The target, an HPr family phosphocarrier protein from Spiroplasma: MNCIIYAVQIDDEKKIGLHARPIAKIAVAISKYKNIEVEVIKLPDNADITKPVKLTGNETKVKAKSVLNFLGLQAKNFSKIAFIITKMDEKEEDKKLEEVKTEIISLLKEEKLIK

The starting design, a 63-residue minibinder: MRTVDLVTVSEAEFEAMSDREVMRLIRYVIRRARRRGLPPLSKIFVRYTPGDDENTVTFYWAN

This is the structural model for those sequences.
Amino acid sequence: MNCIIYAVQIDDEKKIGLHARPIAKIAVAISKYKNIEVEVIKLPDNADITKPVKLTGNETKVKAKSVLNFLGLQAKNFSKIAFIITKMDEKEEDKKLEEVKTEIISLLKEEKLIK
Amino acid sequence: MRTVDLVTVSEAEFEAMSDREVMRLIRYVIRRARRRGLPPLSKIFVRYTPGDDENTVTFYWAN
């Protein structure tokens, strides 16, 4: 398995959305993983994130390590976003994909952007 | 490949920053990149470096 996708709807307690501090913390966290790339896309407002994400290929995709590009997605409160987590080296263990996903979820919860 | 380190802060300092302080840091990183003639800003990334005394976070430009 070379790639997993984690889709989520931002539900910010403060009603701001995905703002600078949580974005920067995510970027720092994923930078700890040398052989994993994380990209972020903003999904259409009507996307059904309870089902596997269907990508059209037209989505604006940014590297999550690029804080400026990540901020530039302008994910507001209730925006739907997807993290695309990819192994850059086939020798990397598949469990690393789940570790990165779990860390992103923990950060979003810690920052009160998801329940 | 060419990289230019722009700003480094400790992990402790970074974790203590409010949202406003993070935005101020990002604006400072942008100013540093512009003074060095390093467009586009899409090539500014973050790096975490563990250390014996402290862990650091570096904003850097990479072509």

The site on the target is mostly helical. Ala20, Ala24, Ala27, Val28, Val67, Leu68 and Leu71 supply its nonpolar surface, alongside the polar or charged His19, Arg21, Lys25, Ser31, Lys32, Lys65 and Ser66. The binder meets it with two helices, two strands and nearby loops.

All structures and outcomes here are computed, not measured, with changes in binding reflecting how a model rates each variant's predicted interface. Each trial mutates the current lead, meaning the best binder so far, beginning with the starting design.

## Trial 1

With tryptophan in place of Phe14 and leucine in place of Val57, one would expect much weaker binding than from the starting design. Phe14, on the first helix, rests against target Ala24, Lys25 and Val28, and Val57, on the third strand, also meets Val28. The variant cannot be placed reliably, perhaps because larger side chains crowd this shared spot. Neither mutation is kept.

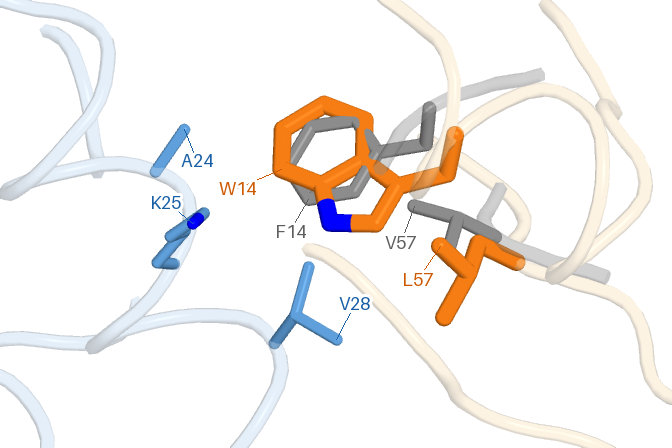
Tryptophan in place of Phe14 and leucine in place of Val57, with old side chains gray, new ones orange, and target Ala24, Lys25 and Val28 blue. These views use one predicted model apiece and draw its polar contacts as dashes; the text follows the consensus of the predictions, so the two can differ.

## Trial 2

The predicted binding verdict on leucine in place of Ile26 and valine in place of Ile30: improved. On the second helix, position 26 now reaches target Leu68 as well as Val67, while position 30 stays against Leu68. Binder Ile44 gains a backbone hydrogen bond to target Ser66. The reshaped nonpolar pair may fit this patch better, and both mutations carry forward.

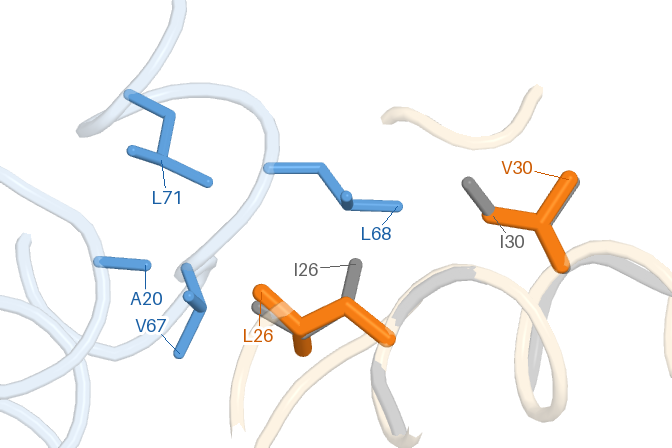
Leucine in place of Ile26 and valine in place of Ile30, near target Val67, Leu68 and Leu71.

## Trial 3

With arginine in place of Tyr28 and tyrosine in place of Phe59, the modelled interaction is strengthened. Binder position 28, on the second helix, has no lasting target contact either way. Position 59, on the third strand, grazes target Val67 and now Ala24 too. These contacts do little to explain the gain. Both mutations join the current lead.

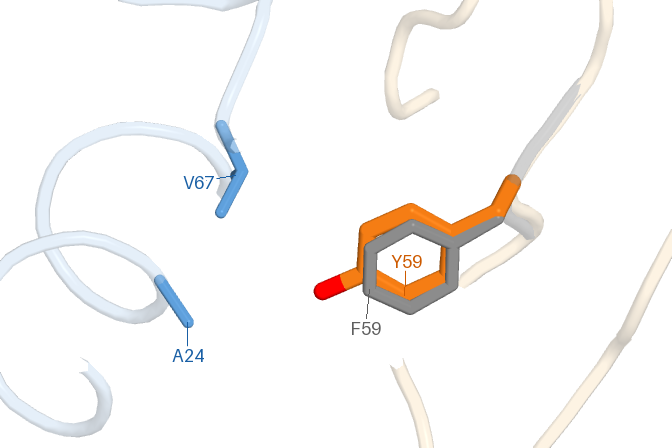
Tyrosine in place of Phe59, near target Ala24 and Val67.

## Trial 4

Leucine in place of Glu15 and lysine in place of Ile44 would be expected to weaken binding greatly. In the current lead, Glu15 on the first helix forms a salt bridge with target Lys25, and Ile44 on the second strand lies against target Leu68. No dependable complex emerges. Removing an acid and adding a base may both be unwelcome at this positively charged site. The pair is dropped.

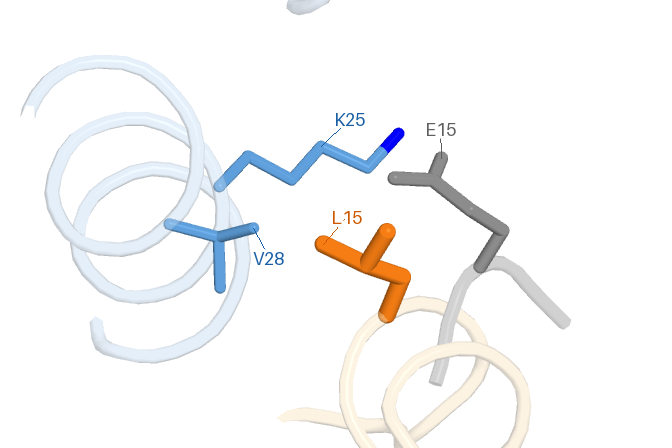
Leucine in place of Glu15, near target Lys25 and Val28.

## Trial 5

For phenylalanine in place of Leu26 and glycine in place of Pro39, the computed verdict is improved binding. Leu26 touches only target Val67 in the current lead, whereas the ring spans Ala24, Val67, Leu68 and Leu71. Binder Met23 gains target Leu71, and binder Tyr59 settles against target Val67. The backbone bond to target Ser66 passes from binder Ile44 to Ser42, and Ile44 eases off target Leu68.

Broader nonpolar coverage is a plausible cause, but Gly39, though it makes no steady contact, could help by freeing its loop. Both carry forward.

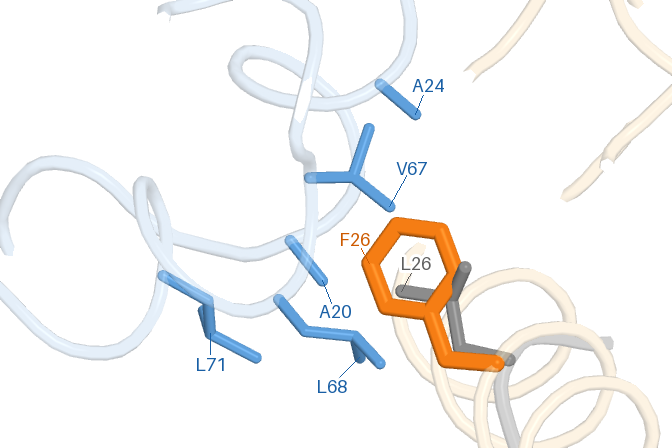
Phenylalanine in place of Leu26, near target Ala24, Val67, Leu68 and Leu71.

## Trial 6

With glutamate in place of Ile44 and methionine in place of Val57, the predicted interaction is greatly weakened. Where Ile44 only skims the target, Glu44 hydrogen-bonds to the backbone of target Val67 and Leu68. Met57 still meets target Val28, but binder Phe14 loses that contact, and binder Asp19 loses its hydrogen bond to target His19. Burying a charge or crowding Val28 may outweigh the new bonds. The current lead stays.

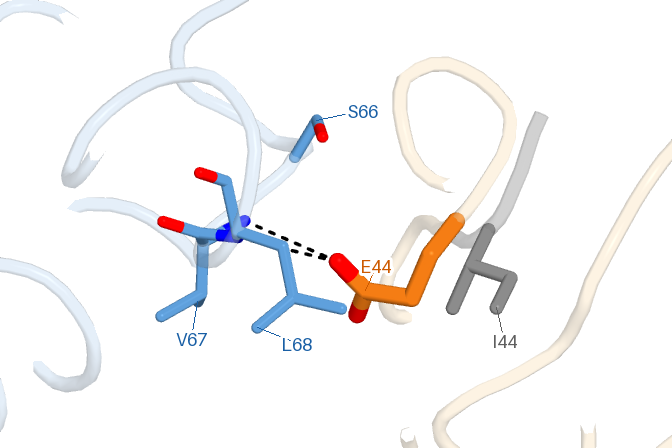
Glutamate in place of Ile44, near target Ser66, Val67 and Leu68.

## Trial 7

Given asparagine in place of Leu41 and methionine in place of Val57, one would expect much weaker binding. Loop position 41 still touches target Leu68, now with a polar amide. As in the previous trial, Met57 holds target Val28 while binder Phe14 loses it. This suggests that methionine displaces the ring, although neither trial isolates it. Both mutations are discarded.

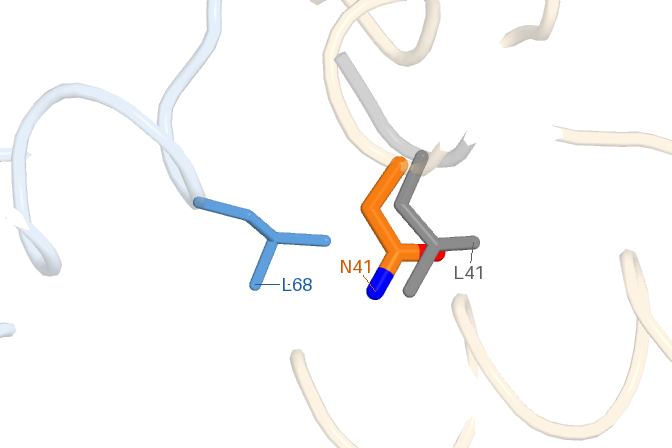
Asparagine in place of Leu41, near target Leu68.

## Trial 8

The predicted binding verdict on methionine in place of Glu15 and isoleucine in place of Met17: much worse. Position 15 and loop position 17 keep their backbone bonds to target Arg21, but the salt bridge to target Lys25 becomes simple packing. Binder Phe14, Met23 and Phe26 also lose some packing, so the cost may extend beyond the missing charge. Neither is kept.

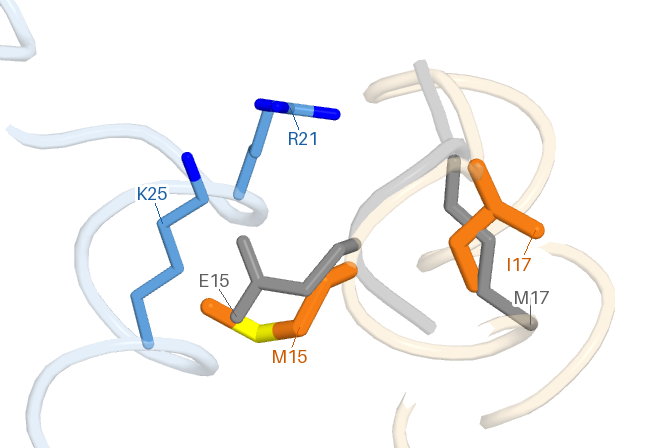
Methionine in place of Glu15 and isoleucine in place of Met17, near target Arg21 and Lys25.

## Trial 9

With lysine in place of Val46 and histidine in place of Tyr48, the modelled interaction is sharply weakened. On the current lead's second strand, Val46 covers target Ala27 and Val28, while Tyr48 lies against target Val28 and Lys32. The variant finds no convincing position, possibly because a charge and a smaller polar ring suit the surface around Val28 poorly. The current lead stands.

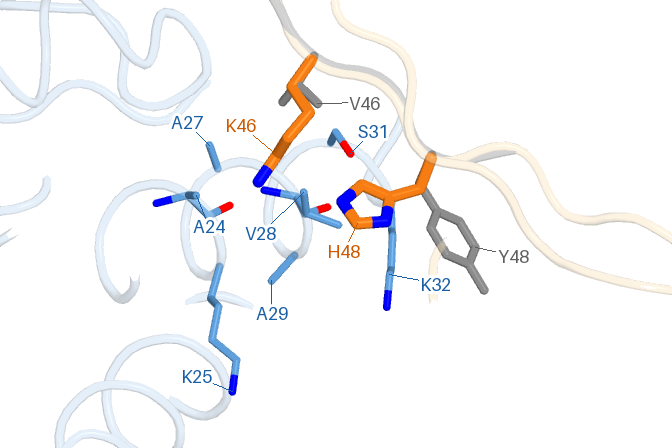
Lysine in place of Val46 and histidine in place of Tyr48, overlaid on the current lead's pose near target Ala27, Val28, Ser31 and Lys32.

## Trial 10

With glutamate in place of Met23 and leucine in place of Val29, one would expect binding about as tight as the current lead's. On the second helix, Met23 lies against target Ala20 and Leu71, whereas Glu23 merely brushes Ala20. Leu29 newly grazes target Val67. Binder Asp19 loses its bonds to the target backbone, but a new salt bridge from binder Glu11 to target Lys32 may compensate. The pair is not adopted.

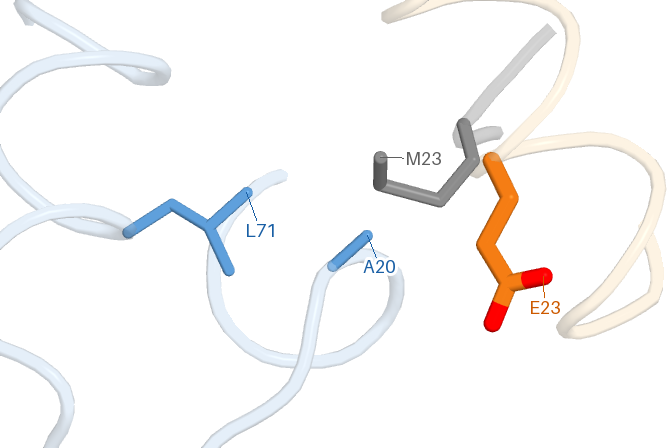
Glutamate in place of Met23, near target Ala20 and Leu71.

## Trial 11

For leucine in place of Met23 and glycine in place of Val57, the computed verdict is much worse binding. Leu23 keeps target Ala20 but loses Leu71, and both Gly57 and binder Phe14 lose target Val28. Since the previous trial tolerates less contact at position 23, the likelier cause is glycine, which removes a side chain and may loosen the strand. Both are dropped.

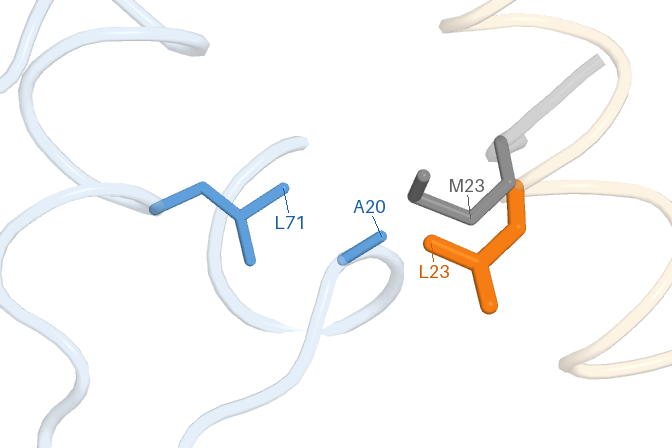
Leucine in place of Met23, near target Ala20 and Leu71.

## Trial 12

With phenylalanine in place of Leu41 and alanine in place of Val46, the predicted interaction is weakened. Phe41 retains target Leu68 and adds a backbone bond to target Ser66. Ala46, however, loses target Ala27 and only skims Val28. A methyl group may be too small to fill valine's space. The current lead is unchanged.

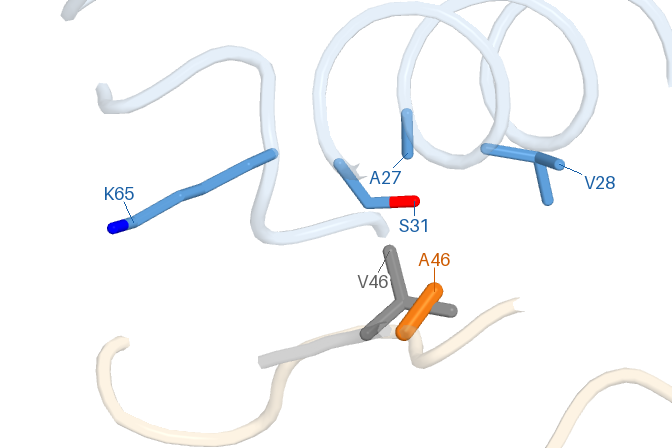
Alanine in place of Val46, near target Ala27, Val28, Ser31 and Lys65.

## Trial 13

Glutamine in place of Glu15 and leucine in place of Phe26 would be expected to leave binding about the same. Gln15 keeps the backbone bond to target Arg21 without the salt bridge to Lys25, and Leu26 retains only target Val67. Neither the charge nor the ring therefore seems essential, which cautions against crediting phenylalanine alone in trial 5. The current lead keeps Glu15 and Phe26.

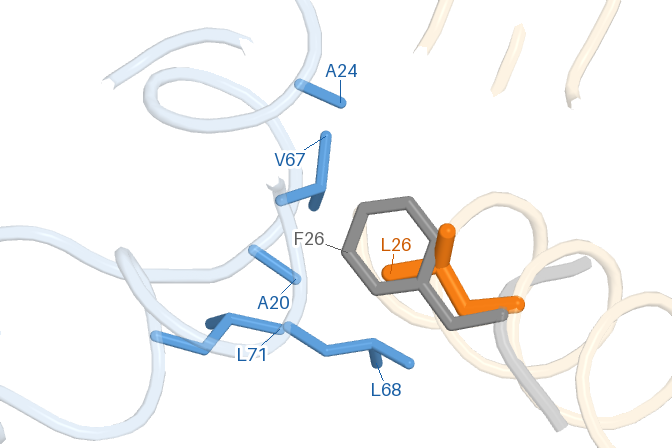
Leucine in place of Phe26, near target Ala24, Val67, Leu68 and Leu71.

## Trial 14

The predicted binding verdict on isoleucine in place of both Asp19 and Phe26: much worse. Asp19, on the second helix, hydrogen-bonds to target His19 and the backbone of Ala20 and Arg21, which an isoleucine side chain cannot do. The broad ring at position 26 goes too, and no reliable complex is predicted. Losing the polar anchor probably contributes. Neither mutation is retained.

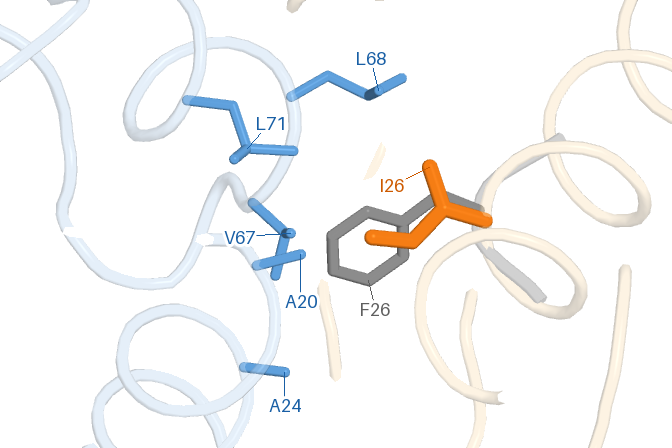
Isoleucine in place of Phe26, near target Ala24, Val67, Leu68 and Leu71.

## Trial 15

With glutamate in place of Asp19 and proline in place of Val30, the modelled interaction is weakened. Glu19 preserves aspartate's hydrogen bonds, losing only the packing against target Arg21, and Pro30 still meets target Leu68. The contacts explain little, though proline may strain the helix or the longer acid may fit less neatly. The current lead stays.

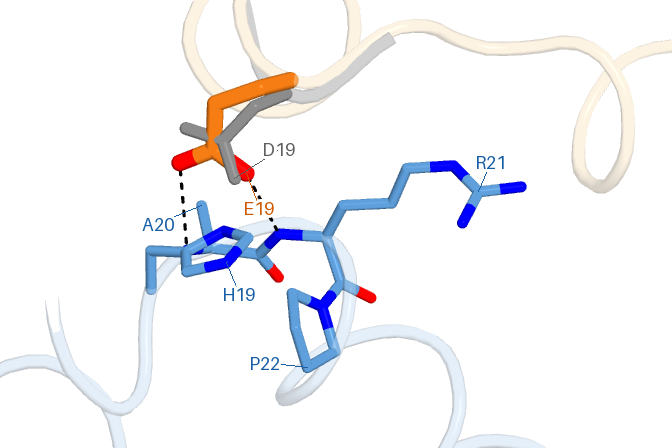
Glutamate in place of Asp19, near target His19, Ala20 and Arg21.

## Trial 16

Given leucine in place of Tyr48 and arginine in place of Tyr59, one would expect far weaker binding. In the current lead, Tyr48 covers target Val28 and Lys32, and Tyr59 meets target Val67. The variant's placement is uncertain. Losing both rings may undermine the strands' packing, and arginine brings charge toward a nonpolar patch. Both are discarded.

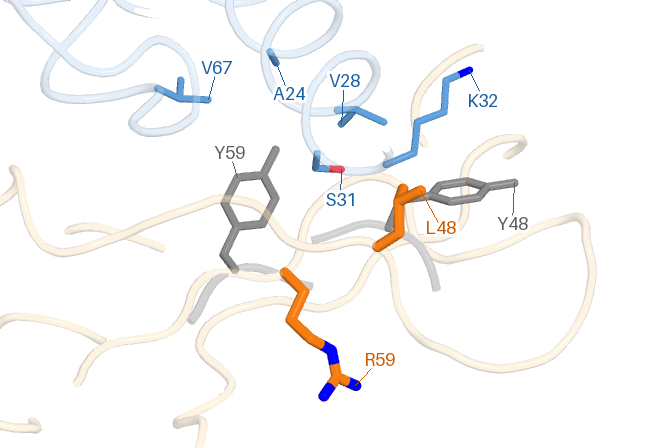
Leucine in place of Tyr48 and arginine in place of Tyr59, near target Val28, Lys32 and Val67.

## Trial 17

For methionine in place of Phe26 and glutamine in place of Tyr59, the computed verdict is much worse binding. Met26 keeps target Val67 and Leu68 but loses Ala24 and Leu71, while Gln59 loses its hold on Val67. Because trial 13 tolerates a smaller residue at position 26, suspicion falls more on glutamine, without proof. The pair is dropped.

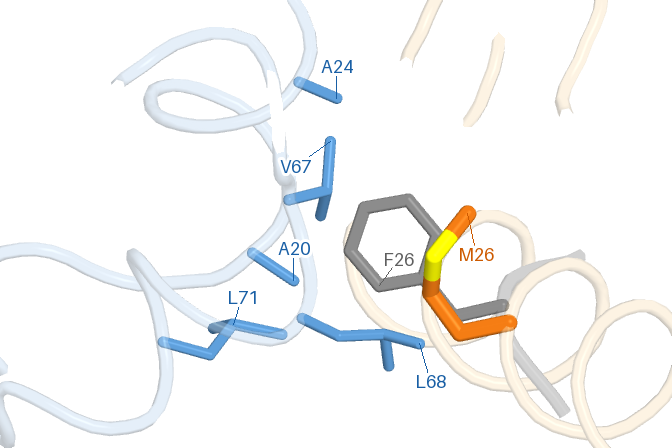
Methionine in place of Phe26, near target Ala24, Val67, Leu68 and Leu71.

## Trial 18

With glutamate in place of both Leu41 and Tyr59, the predicted interaction is greatly weakened. The original side chains rest on target Leu68 and Val67 respectively, and the variant has no trustworthy bound arrangement. Acids probably suit this nonpolar patch poorly, despite the basic residues elsewhere in the site. Neither is kept.

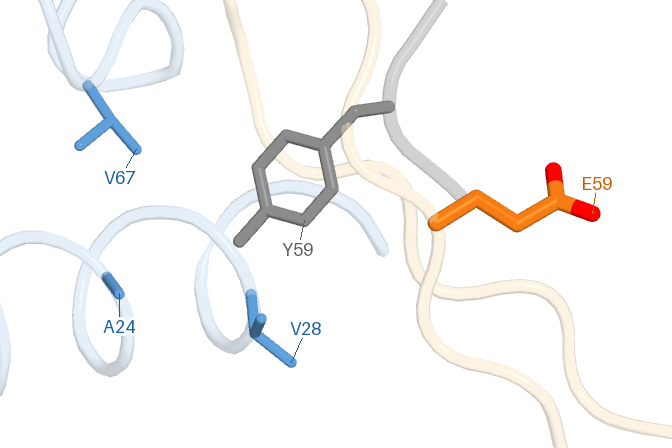
Glutamate in place of Tyr59, near target Ala24, Val28 and Val67.

## The resulting design

The best design overall: MRTVDLVTVSEAEFEAMSDREVMRLFRRVVRRARRRGLGPLSKIFVRYTPGDDENTVTYYWAN

It carries phenylalanine in place of Ile26, arginine in place of Tyr28, valine in place of Ile30, glycine in place of Pro39 and tyrosine in place of Phe59. Its interface is modelled with confidence, and it is predicted to bind far better than the starting design.

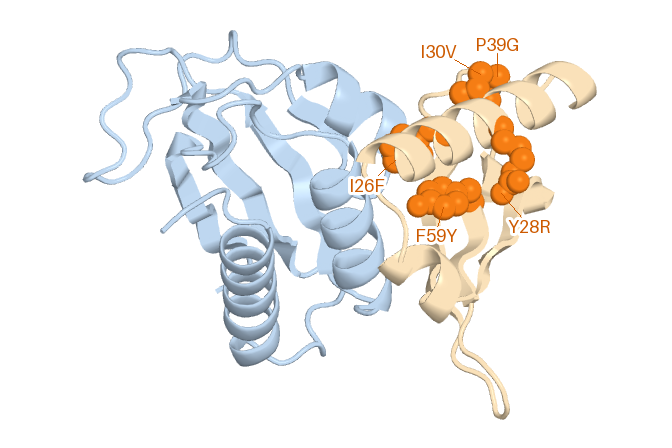
The whole final complex, with the target pale blue, the binder pale orange and side chains that differ from the start as orange spheres.

## What this target wants

The predictions favor nonpolar coverage of two patches. Around target Val28, they favor rings at binder positions 14 and 48 and compact valines at 46 and 57. Around target Val67 and Leu68, they favor phenylalanine or leucine at binder position 26, valine at 30, leucine at 41 and an aromatic residue at 59.

At the polar edge, they favor aspartate at binder position 19, bonded to target His19 and the adjoining backbone. Glutamate or glutamine serves at binder position 15, beside target Arg21 and Lys25, while binder position 23 appears more forgiving.

The predictions argue against charges at binder positions 41, 44, 46 and 59, nonpolar replacements at 15 and 19, larger or smaller residues at 57, and proline within the second helix. Since every mutation is tested with a partner, each of these single-position preferences is an inference.